The target was a DUF2283 domain-containing protein from a Chloroflexota bacterium.

Target sequence: MMLIEYDPEADALYIRLTKDESGHGEVSHTRELDEQRRVDIGEADEVIGVEILWASQGFTLAGLPQRREIGEALNSLGTFASVS

Starting nanobody, numbered sequentially along the chain: QVQLVESGGGSVQAGGSLRLSCAASGYTYSDYAIGWFRQAPGKEREGVAALSLGTGKAYYADSVKGRFTVSLDNAKNTVYLQMNSLKPEDTALYYCAAFLLDITPKRIILAILYWGQGTQVTVSA

The two are predicted to dock like this:
């Protein structure tokens, strides 16, 4: 399951990709893809989540896992929440 | 686990009406929204309309406002999409989905949890 959280004051988007229902996606480390995008990586080298800064200024999904699913979820957020 | 089954698709001429049904089985509670998405050939799936089960608030894409209406029949655990004034551009495979949608001034959350199988809607000129 994919969860998207947007903070309008910070203009920061977080996309959780883990399906762990325990609520403990333990982040082993964080890797910067660029100045705008960071990925949280778990102990099994899985991508747990993606943080995108300045999200309203535009961003790319290049290099992210599950890009199609992320794009669909972002489109839905824009449609129902009127955030873009 | 939640299972969603769409029905009511079909062919209609432009200007006509159809009503889609989304029957939910399993537990769908006040934290959920039930919504409709559509995918036209060669395009990405897009949100169309949604109904929050907790608040009763309805949400619509701009392209369907005033023409489409979502409603709930609690006794049948079924969400309806009434589609009026249909246009050829509404032709698509329509999916029902269950998702979390929480909108506050400080935080907007969306999580799509379950998808239906889809029902075809075809609108001819």
């Amino acid at each position: 399951m994919m969860l998207i959280e947007y903070d309008p004051e910070a203009d920061a988007l977080y996309i959780r990709l883990t399906k762990d229902e325990s609520g403990h996606g333990e982040v082993s480390h964080t890797r910067e893809l660029d100045e705008q995008r960071r990925v949280d990586i778990g102990e099994a080298d899985e991508v747990i989540g993606v943080e995108i800064l300045w999200a309203s200024q535009g961003f790319t999904l290049a290099g992210l896992p599950q890009r199609r699913e992320i794009g669909e979820a972002l489109n839905s957020l824009g449609t129902f929440a009127s955030v873009s | 686990q939640v299972q969603l089954v769409e029905s009511g698709g079909g062919s209609v001429q432009a200007g006509g009406s159809l009503r889609l049904s989304c029957a939910a089985s399993g537990y769908t509670y006040s934290d959920y929204a039930i919504g409709w998405f559509r995918q036209a050939p060669g395009k990405e799936r897009e949100g169309v309309a949604a109904l929050s089960l907790g608040t009763g608030k309805a949400y619509y894409a701009d392209s369907v406002k005033g023409r489409f209406t979502v409603s709930l029949d609690n006794a049948k655990n079924t969400v309806y999409l009434q589609m009026n004034s249909l246009k050829p551009e509404d032709t698509a495979l329509y999916y029902c989905a269950a998702f979390l949608l929480d909108i506050t001034p400080k935080r907007i959350i969306l999580a799509i949890l379950y998808w239906g199988q889809g029902t075809q809607v075809t609108v001819s000129a």

All structures and effects on binding described here came from computational prediction, not laboratory measurement.

## Candidate 1

The first candidate carried tyrosine in place of the binder's Leu110, a CDR3 residue that lay against target Ser76 and Leu77 and formed a backbone hydrogen bond with target Ile4. What the substitution produced was tighter predicted binding, and this became the current lead. Tyrosine kept the backbone bond, contacted target Ile4, Ala73 and Leu77, and hydrogen-bonded to Ser76. Its larger ring probably filled the space between the target's strand and helix more fully.

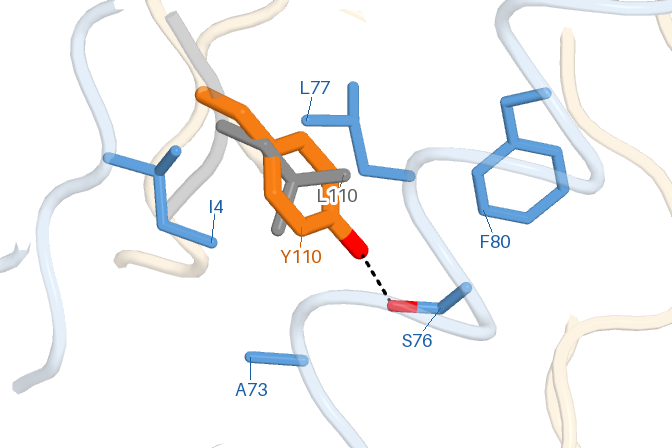
Tyrosine (orange) in place of Leu110 (gray), with target Ile4, Ala73, Ser76, Leu77 and Phe80 (blue). Here and below, any dashes link polar atoms that lie close in one sampled model; the text goes by what most predictions agree on, which may be fewer bonds.

## Candidate 2

Asparagine was put in place of CDR3's Arg107, which formed a salt bridge with target Glu5. Per the model, this probably impaired recognition severely. No reliable complex emerged. Short and neutral, asparagine could supply neither the reach nor the charge for that bridge, a likely cause.

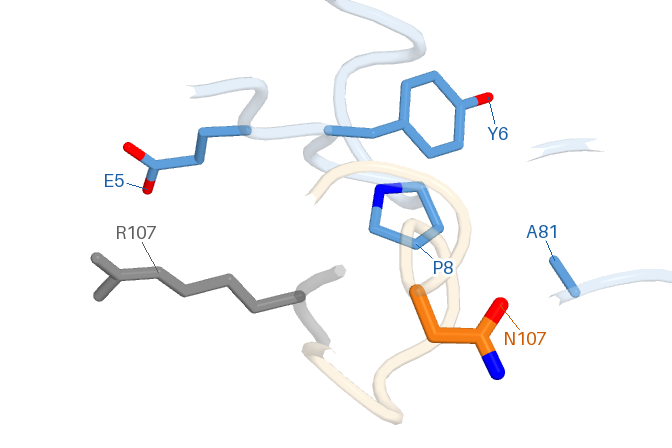
Asparagine in place of Arg107, overlaid on the earlier pose, with target Glu5, Tyr6, Pro8 and Ala81.

## Candidate 3

CDR3 received glycine in place of Leu101, serine in place of Tyr110 and tryptophan in place of Leu113. Tyr110 bridged the target's strand and helix, Leu101 grazed target Leu77 and Phe80, and Leu113 brushed target Met1. Probably, the changes left the modelled binder holding the target far less tightly. Its position became uncertain. Losing nonpolar bulk at 101 and 110 was a plausible cause, though no substitution was isolated.

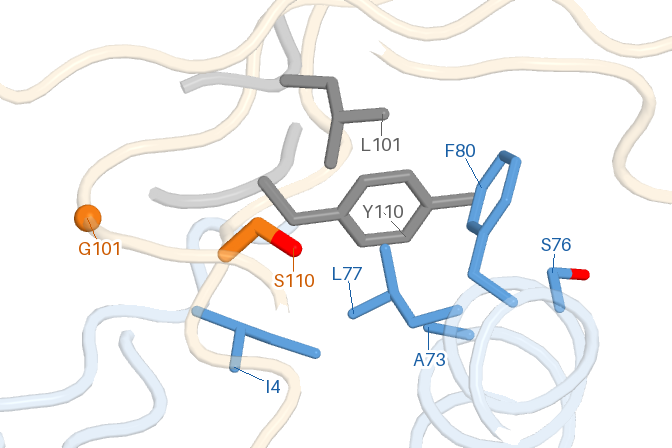
Serine in place of Tyr110 and glycine in place of Leu101, with target Ile4, Ser76, Leu77 and Phe80.

## Candidate 4

This candidate had arginine in place of Ile108, valine in place of Tyr110 and tryptophan in place of Ala111. Ile108 and Tyr110 paired through their backbones with target Tyr6 and Ile4, respectively, while Ala111 touched target Met1 and Leu3. By prediction, the combination likely disfavored complex formation strongly. The model settled on no arrangement. Added charge, a lost ring or crowding could each have disturbed this strand-like pairing.

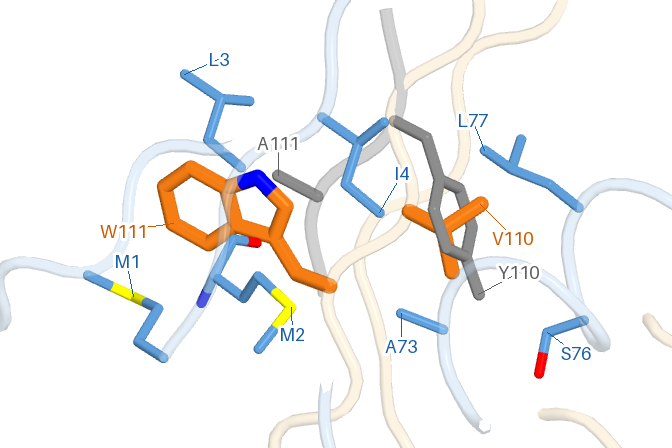
Valine in place of Tyr110 and tryptophan in place of Ala111, with target Met1, Leu3, Ile4 and Leu77.

## Candidate 5

CDR3 took glutamate in place of Asp102, arginine in place of Lys106 and threonine in place of Ile109. Asp102 had no lasting contact, Lys106 skimmed target Tyr6, Asp7 and Pro8, and Ile109 skimmed target Leu3, Ile4 and Glu5. Together they produced tighter predicted binding, and all were carried forward. The new residues remained equally peripheral. The binder's Ile108 gained contact with target Leu77, while Tyr110 lost its hydrogen bond to target Ser76. These shifts did not clearly explain the gain.

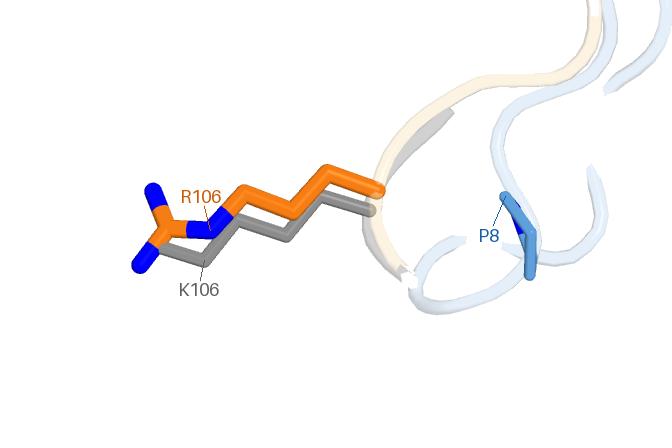
Arginine in place of Lys106, with target Pro8.

## Candidate 6

Threonine in place of Asp31 and serine in place of Tyr32, both in CDR1, accompanied lysine in place of CDR3's Leu100. None of the old residues consistently touched the target. Per the model, recognition probably stayed about the same, and the current lead stood. The replacements also stayed clear of the target, consistent with the neutral result.

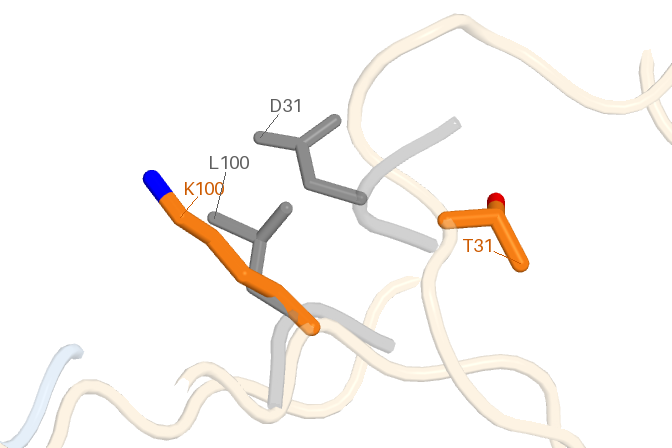
Lysine in place of Leu100 and threonine in place of Asp31, with no target residue close enough to draw.

## Candidate 7

CDR3 received tryptophan in place of Phe99, proline in place of Thr109 and phenylalanine in place of Tyr110. Phe99 met target Phe80, Thr109 skimmed the target's strand, and Tyr110 contacted both strand and helix. Probably, this left the binder attached far less tightly in the prediction. No dependable placement was found. Proline restricts the backbone and may have distorted the pairing segment, but the bulkier 99 or missing hydroxyl at 110 could also have contributed.

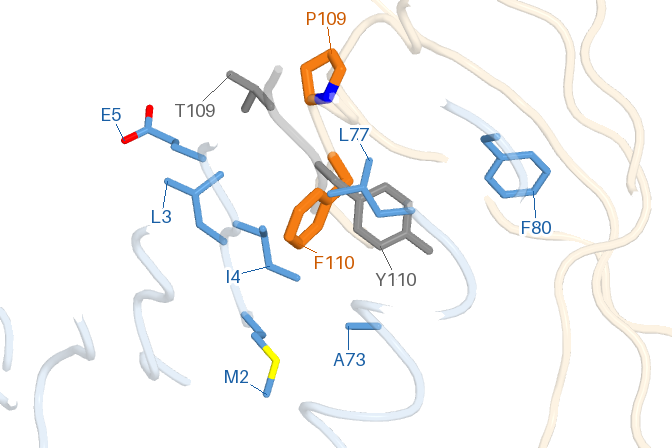
Phenylalanine in place of Tyr110 and proline in place of Thr109, overlaid on the earlier pose, with target Leu3, Ile4, Glu5 and Leu77.

## Candidate 8

Phenylalanine in place of Ile103, glycine in place of Tyr110 and alanine in place of Leu113 were combined in CDR3. Ile103 touched target Ala81, Tyr110 lay between target Ile4 and the helix, and Leu113 touched target Met1. The set likely disfavored formation of the modelled complex by a wide margin. The binder could not be placed with confidence. Stripping side chains from 110 and 113 may have removed too much nonpolar surface, although crowding at 103 was also possible.

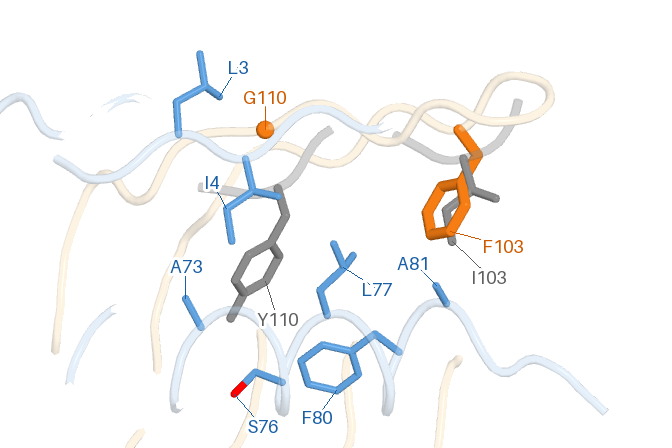
Glycine in place of Tyr110 and phenylalanine in place of Ile103, overlaid on the earlier pose, with target Ile4, Leu77, Phe80 and Ala81.

## Candidate 9

This candidate spanned all three binder loops, with arginine in place of Ser30, asparagine in place of Tyr32, lysine in place of Ser52 and serine in place of Arg106. Only Arg106 touched the target, lightly, from Tyr6 to Pro8. What the substitutions produced was much weaker predicted binding. The complex was unresolved, and such sparse original contacts did not explain why.

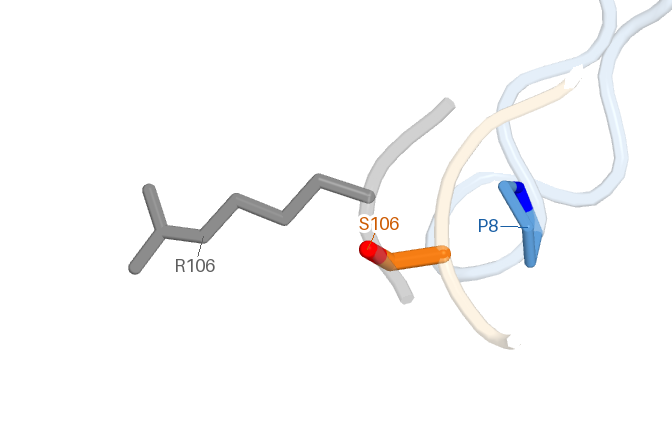
Serine in place of Arg106, overlaid on the earlier pose, with target Pro8.

## Candidate 10

Leucine was tried in place of CDR3's Phe99, which rested against target Phe80. Per the model, this probably impaired recognition greatly. No trustworthy pose remained. In this sequence background, the smaller side chain may have covered the target's aromatic ring inadequately.

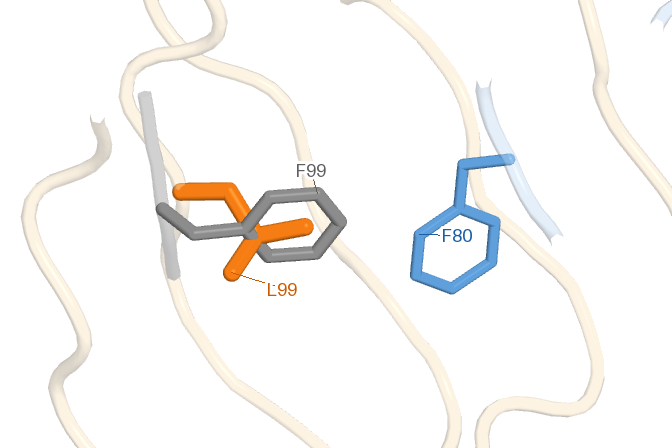
Leucine in place of Phe99, overlaid on the earlier pose, with target Phe80.

## Candidate 11

CDR3 took isoleucine in place of Phe99, valine in place of Ile103 and lysine in place of Arg106. The old residues touched target Phe80, Ala81 and, faintly, Tyr6 to Pro8, respectively. Probably, the changes left the binder with a far looser predicted hold. Its orientation was undetermined. Trimming neighboring contacts with the helix may have been responsible, but the effects could not be separated.

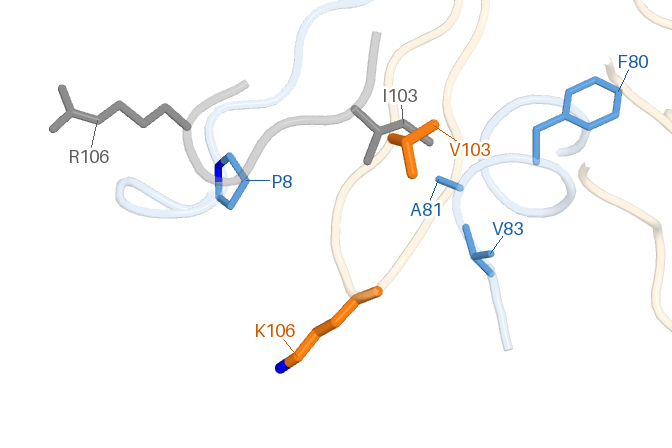
Lysine in place of Arg106 and valine in place of Ile103, overlaid on the earlier pose, with target Pro8, Phe80, Ala81 and Val83.

## Candidate 12

Serine in place of CDR1's Tyr32, which had no persistent target contact, was now tested alone. In the model, it likely disfavored complex formation sharply. Ser32 also stayed off the target, but the pose shifted and the binder's Ala111 lost target Met1. Candidate 6 had tolerated the same substitution, suggesting an indirect effect that depended on the surrounding sequence.

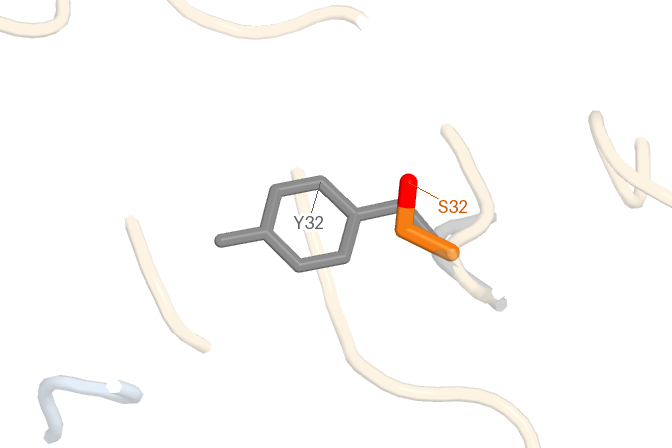
Serine in place of Tyr32, with the old binder overlaid on the new pose and no target residue close enough to draw.

## Candidate 13

Threonine in place of Asp31, leucine in place of Phe99 and lysine in place of Leu100 came together. Of these binder residues, only Phe99 had held a contact, with target Phe80. What they produced was tighter predicted binding, giving a new current lead.

Leu99 kept the Phe80 contact, and Lys100 brushed target Leu3. Framework Phe37 gained contact with target Ser76, and Tyr110 recovered its hydrogen bond to that serine, while Leu101 and Ala111 lost their hold on target Phe80 and Met1, respectively. Since Leu99 alone had fared poorly, its companions apparently compensated, perhaps by adjusting how CDR3 sat.

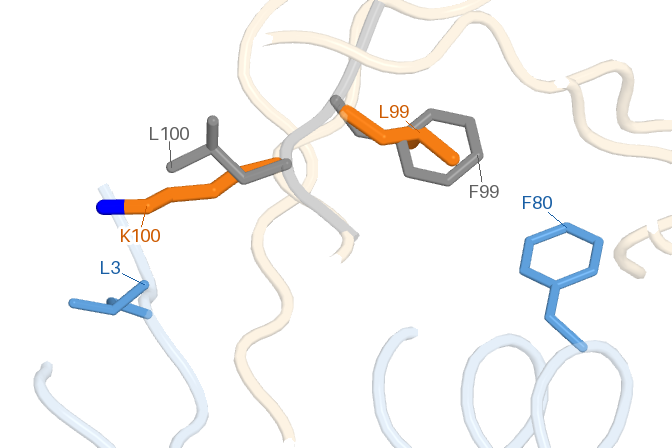
Leucine in place of Phe99 and lysine in place of Leu100, with target Leu3 and Phe80.

## Candidate 14

The binder received serine in place of both Tyr29 and Tyr32 in CDR1, threonine in place of Ala58 in CDR2, and arginine in place of Lys100. Only Lys100 had reached the target, grazing Leu3. Per the model, the set probably enhanced recognition, and it became the current lead. Arg100 likewise grazed Leu3, the other replacements made no regular contact, and the binder's Ile108 lost target Leu77. The contacts left the improvement unexplained.

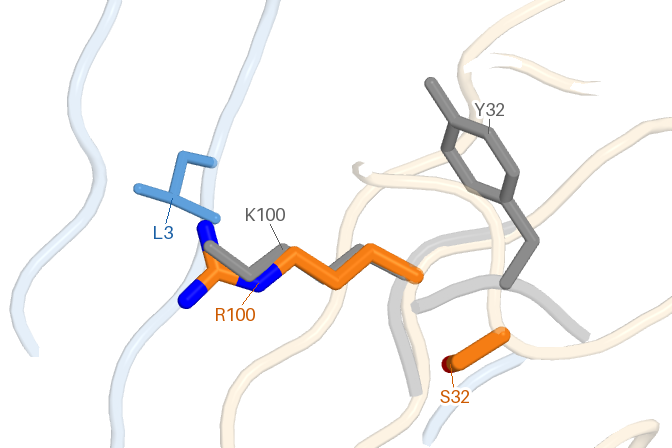
Arginine in place of Lys100 and serine in place of Tyr32, with target Leu3.

## Candidate 15

Isoleucine went in place of the binder's Tyr110, which now contacted target Ile4, Ala73, Ser76, Leu77 and Phe80 and hydrogen-bonded to Ser76. Probably, this left the modelled binder bound far less tightly. Ile110 kept the backbone bond to Ile4, but its side chain met only Ser76 and Leu77. Neighboring Ile108 gained target Leu77 and Ala81, and Thr109 gained target Leu3, evidently too little to offset the ring's broad coverage and hydroxyl.

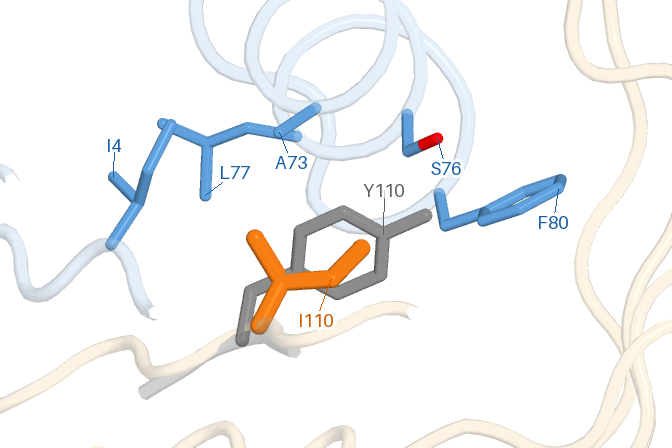
Isoleucine in place of Tyr110, with target Ile4, Ala73, Ser76, Leu77 and Phe80.

## Candidate 16

CDR3 took glutamate in place of Arg100, serine in place of Arg106 and leucine in place of Tyr110. The arginines had skimmed target Leu3 and Tyr6 to Pro8, respectively, while the tyrosine spanned strand and helix.

By prediction, the changes likely disfavored complex formation heavily. Glu100 lost contact, Ser106 only brushed target Asp7 and Pro8, and Leu110 made the same reduced contacts as isoleucine. Despite gains at 103, 108 and 109, the binder's Phe37, Tyr59 and Leu99 lost target Ser76, Val83 and Phe80, respectively. Both the missing ring and added negative charge against an acidic target may have mattered.

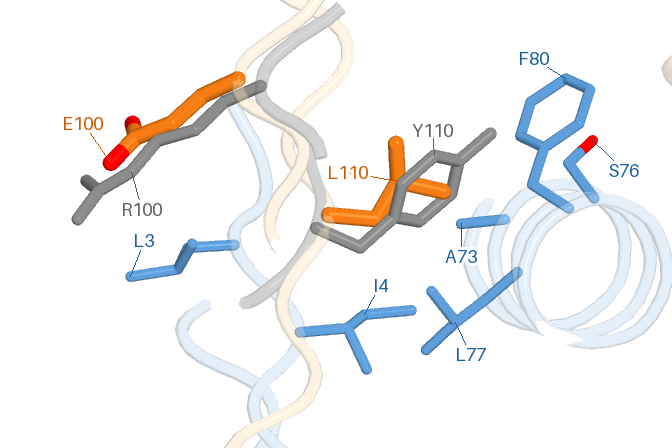
Leucine in place of Tyr110 and glutamate in place of Arg100, with target Leu3, Ile4, Ser76, Leu77 and Phe80.

## Candidate 17

Lysine was put in place of the binder's Tyr110, whose ring lay among target Ile4, Ala73, Ser76, Leu77 and Phe80. What it produced was far weaker predicted binding. The model offered no credible complex. A flexible, charged chain presumably suited this largely nonpolar site poorly.

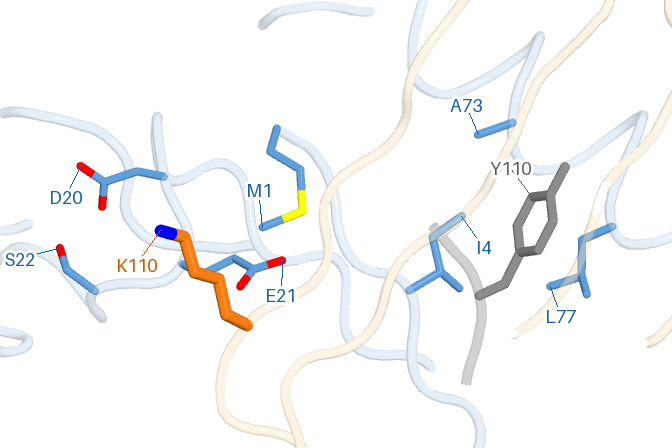
Lysine in place of Tyr110, overlaid on the earlier pose, with target Ile4, Asp20, Glu21, Ala73 and Leu77.

## Candidate 18

Methionine in place of both Tyr59 and Leu101 accompanied glycine in place of Tyr110. CDR2's Tyr59 touched target Phe80 and Val83, Leu101 grazed target Leu77 and Phe80, and Tyr110 occupied its usual site.

Per the model, recognition was probably much impaired. Both methionines met Phe80, but Met59 missed Val83, and Gly110 retained only the backbone bond. The binder's Leu99 and Ile103 also lost their helix contacts. New contacts from Arg45, Thr109 and Ala111 to target Asn75, Glu5 and Met1 apparently could not make up for these losses.

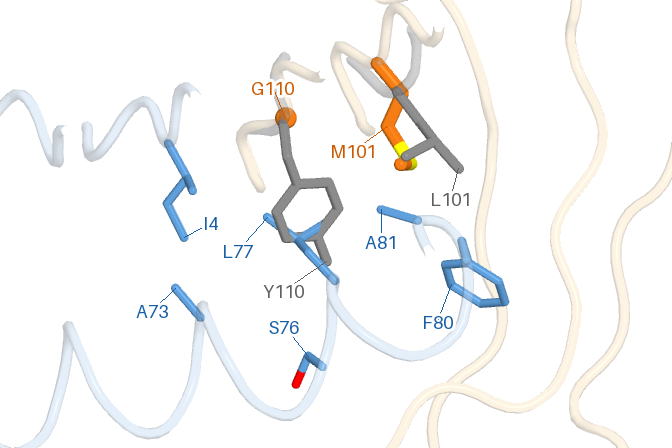
Glycine in place of Tyr110 and methionine in place of Leu101, with target Ile4, Leu77, Phe80 and Ala81.

## The final design and the target's preferences

Candidate 14 was the best overall, with a confidently modelled interface and much stronger predicted binding than the start. It accumulated the substitutions of candidates 1, 5, 13 and 14.

Final sequence: QVQLVESGGGSVQAGGSLRLSCAASGYTSSTSAIGWFRQAPGKEREGVAALSLGTGKTYYADSVKGRFTVSLDNAKNTVYLQMNSLKPEDTALYYCAALRLEITPRRITYAILYWGQGTQVTVSA

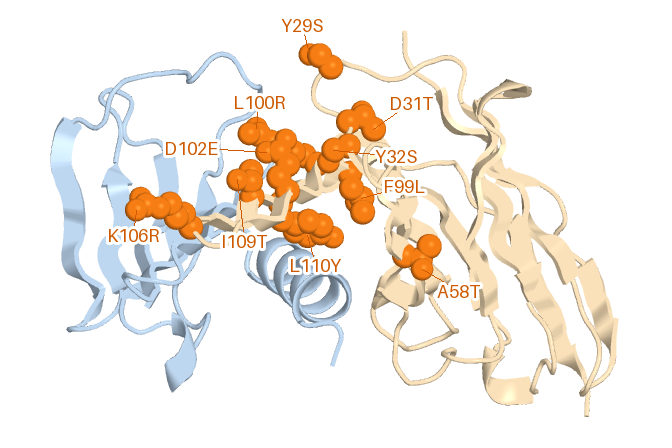
The whole final complex, with the target pale blue, the binder pale orange and side chains differing from the start as orange spheres.

The predictions favored a CDR3 that paired like a strand with target Ile4 and Tyr6, through binder positions 110 and 108. Tyrosine at 110 was the clearest preference, reaching across to the helix and offering a hydroxyl to target Ser76. Positive charge at 107 was favored opposite target Glu5, and framework Arg45, never varied, similarly paired with target Glu72.

Nonpolar surfaces carried the rest. The binder's Phe37, Ala50, Tyr59 and Leu99 surrounded target Phe80, while Ile103, Ala111, Ile112 and Leu113 met target Ala81, Leu3, Ala73 and Met1, respectively. At the edge, the binder's Ser30 hydrogen-bonded to target Glu21.

The predictions argued against small, aliphatic or charged residues at 110 and against losing the arginine at 107. Proline at 109, arginine at 108 and tryptophan at 111 were suspect, though tested only in combinations. Leucine at 99 and serine at 32 were favored only alongside other substitutions, and each was best avoided on its own.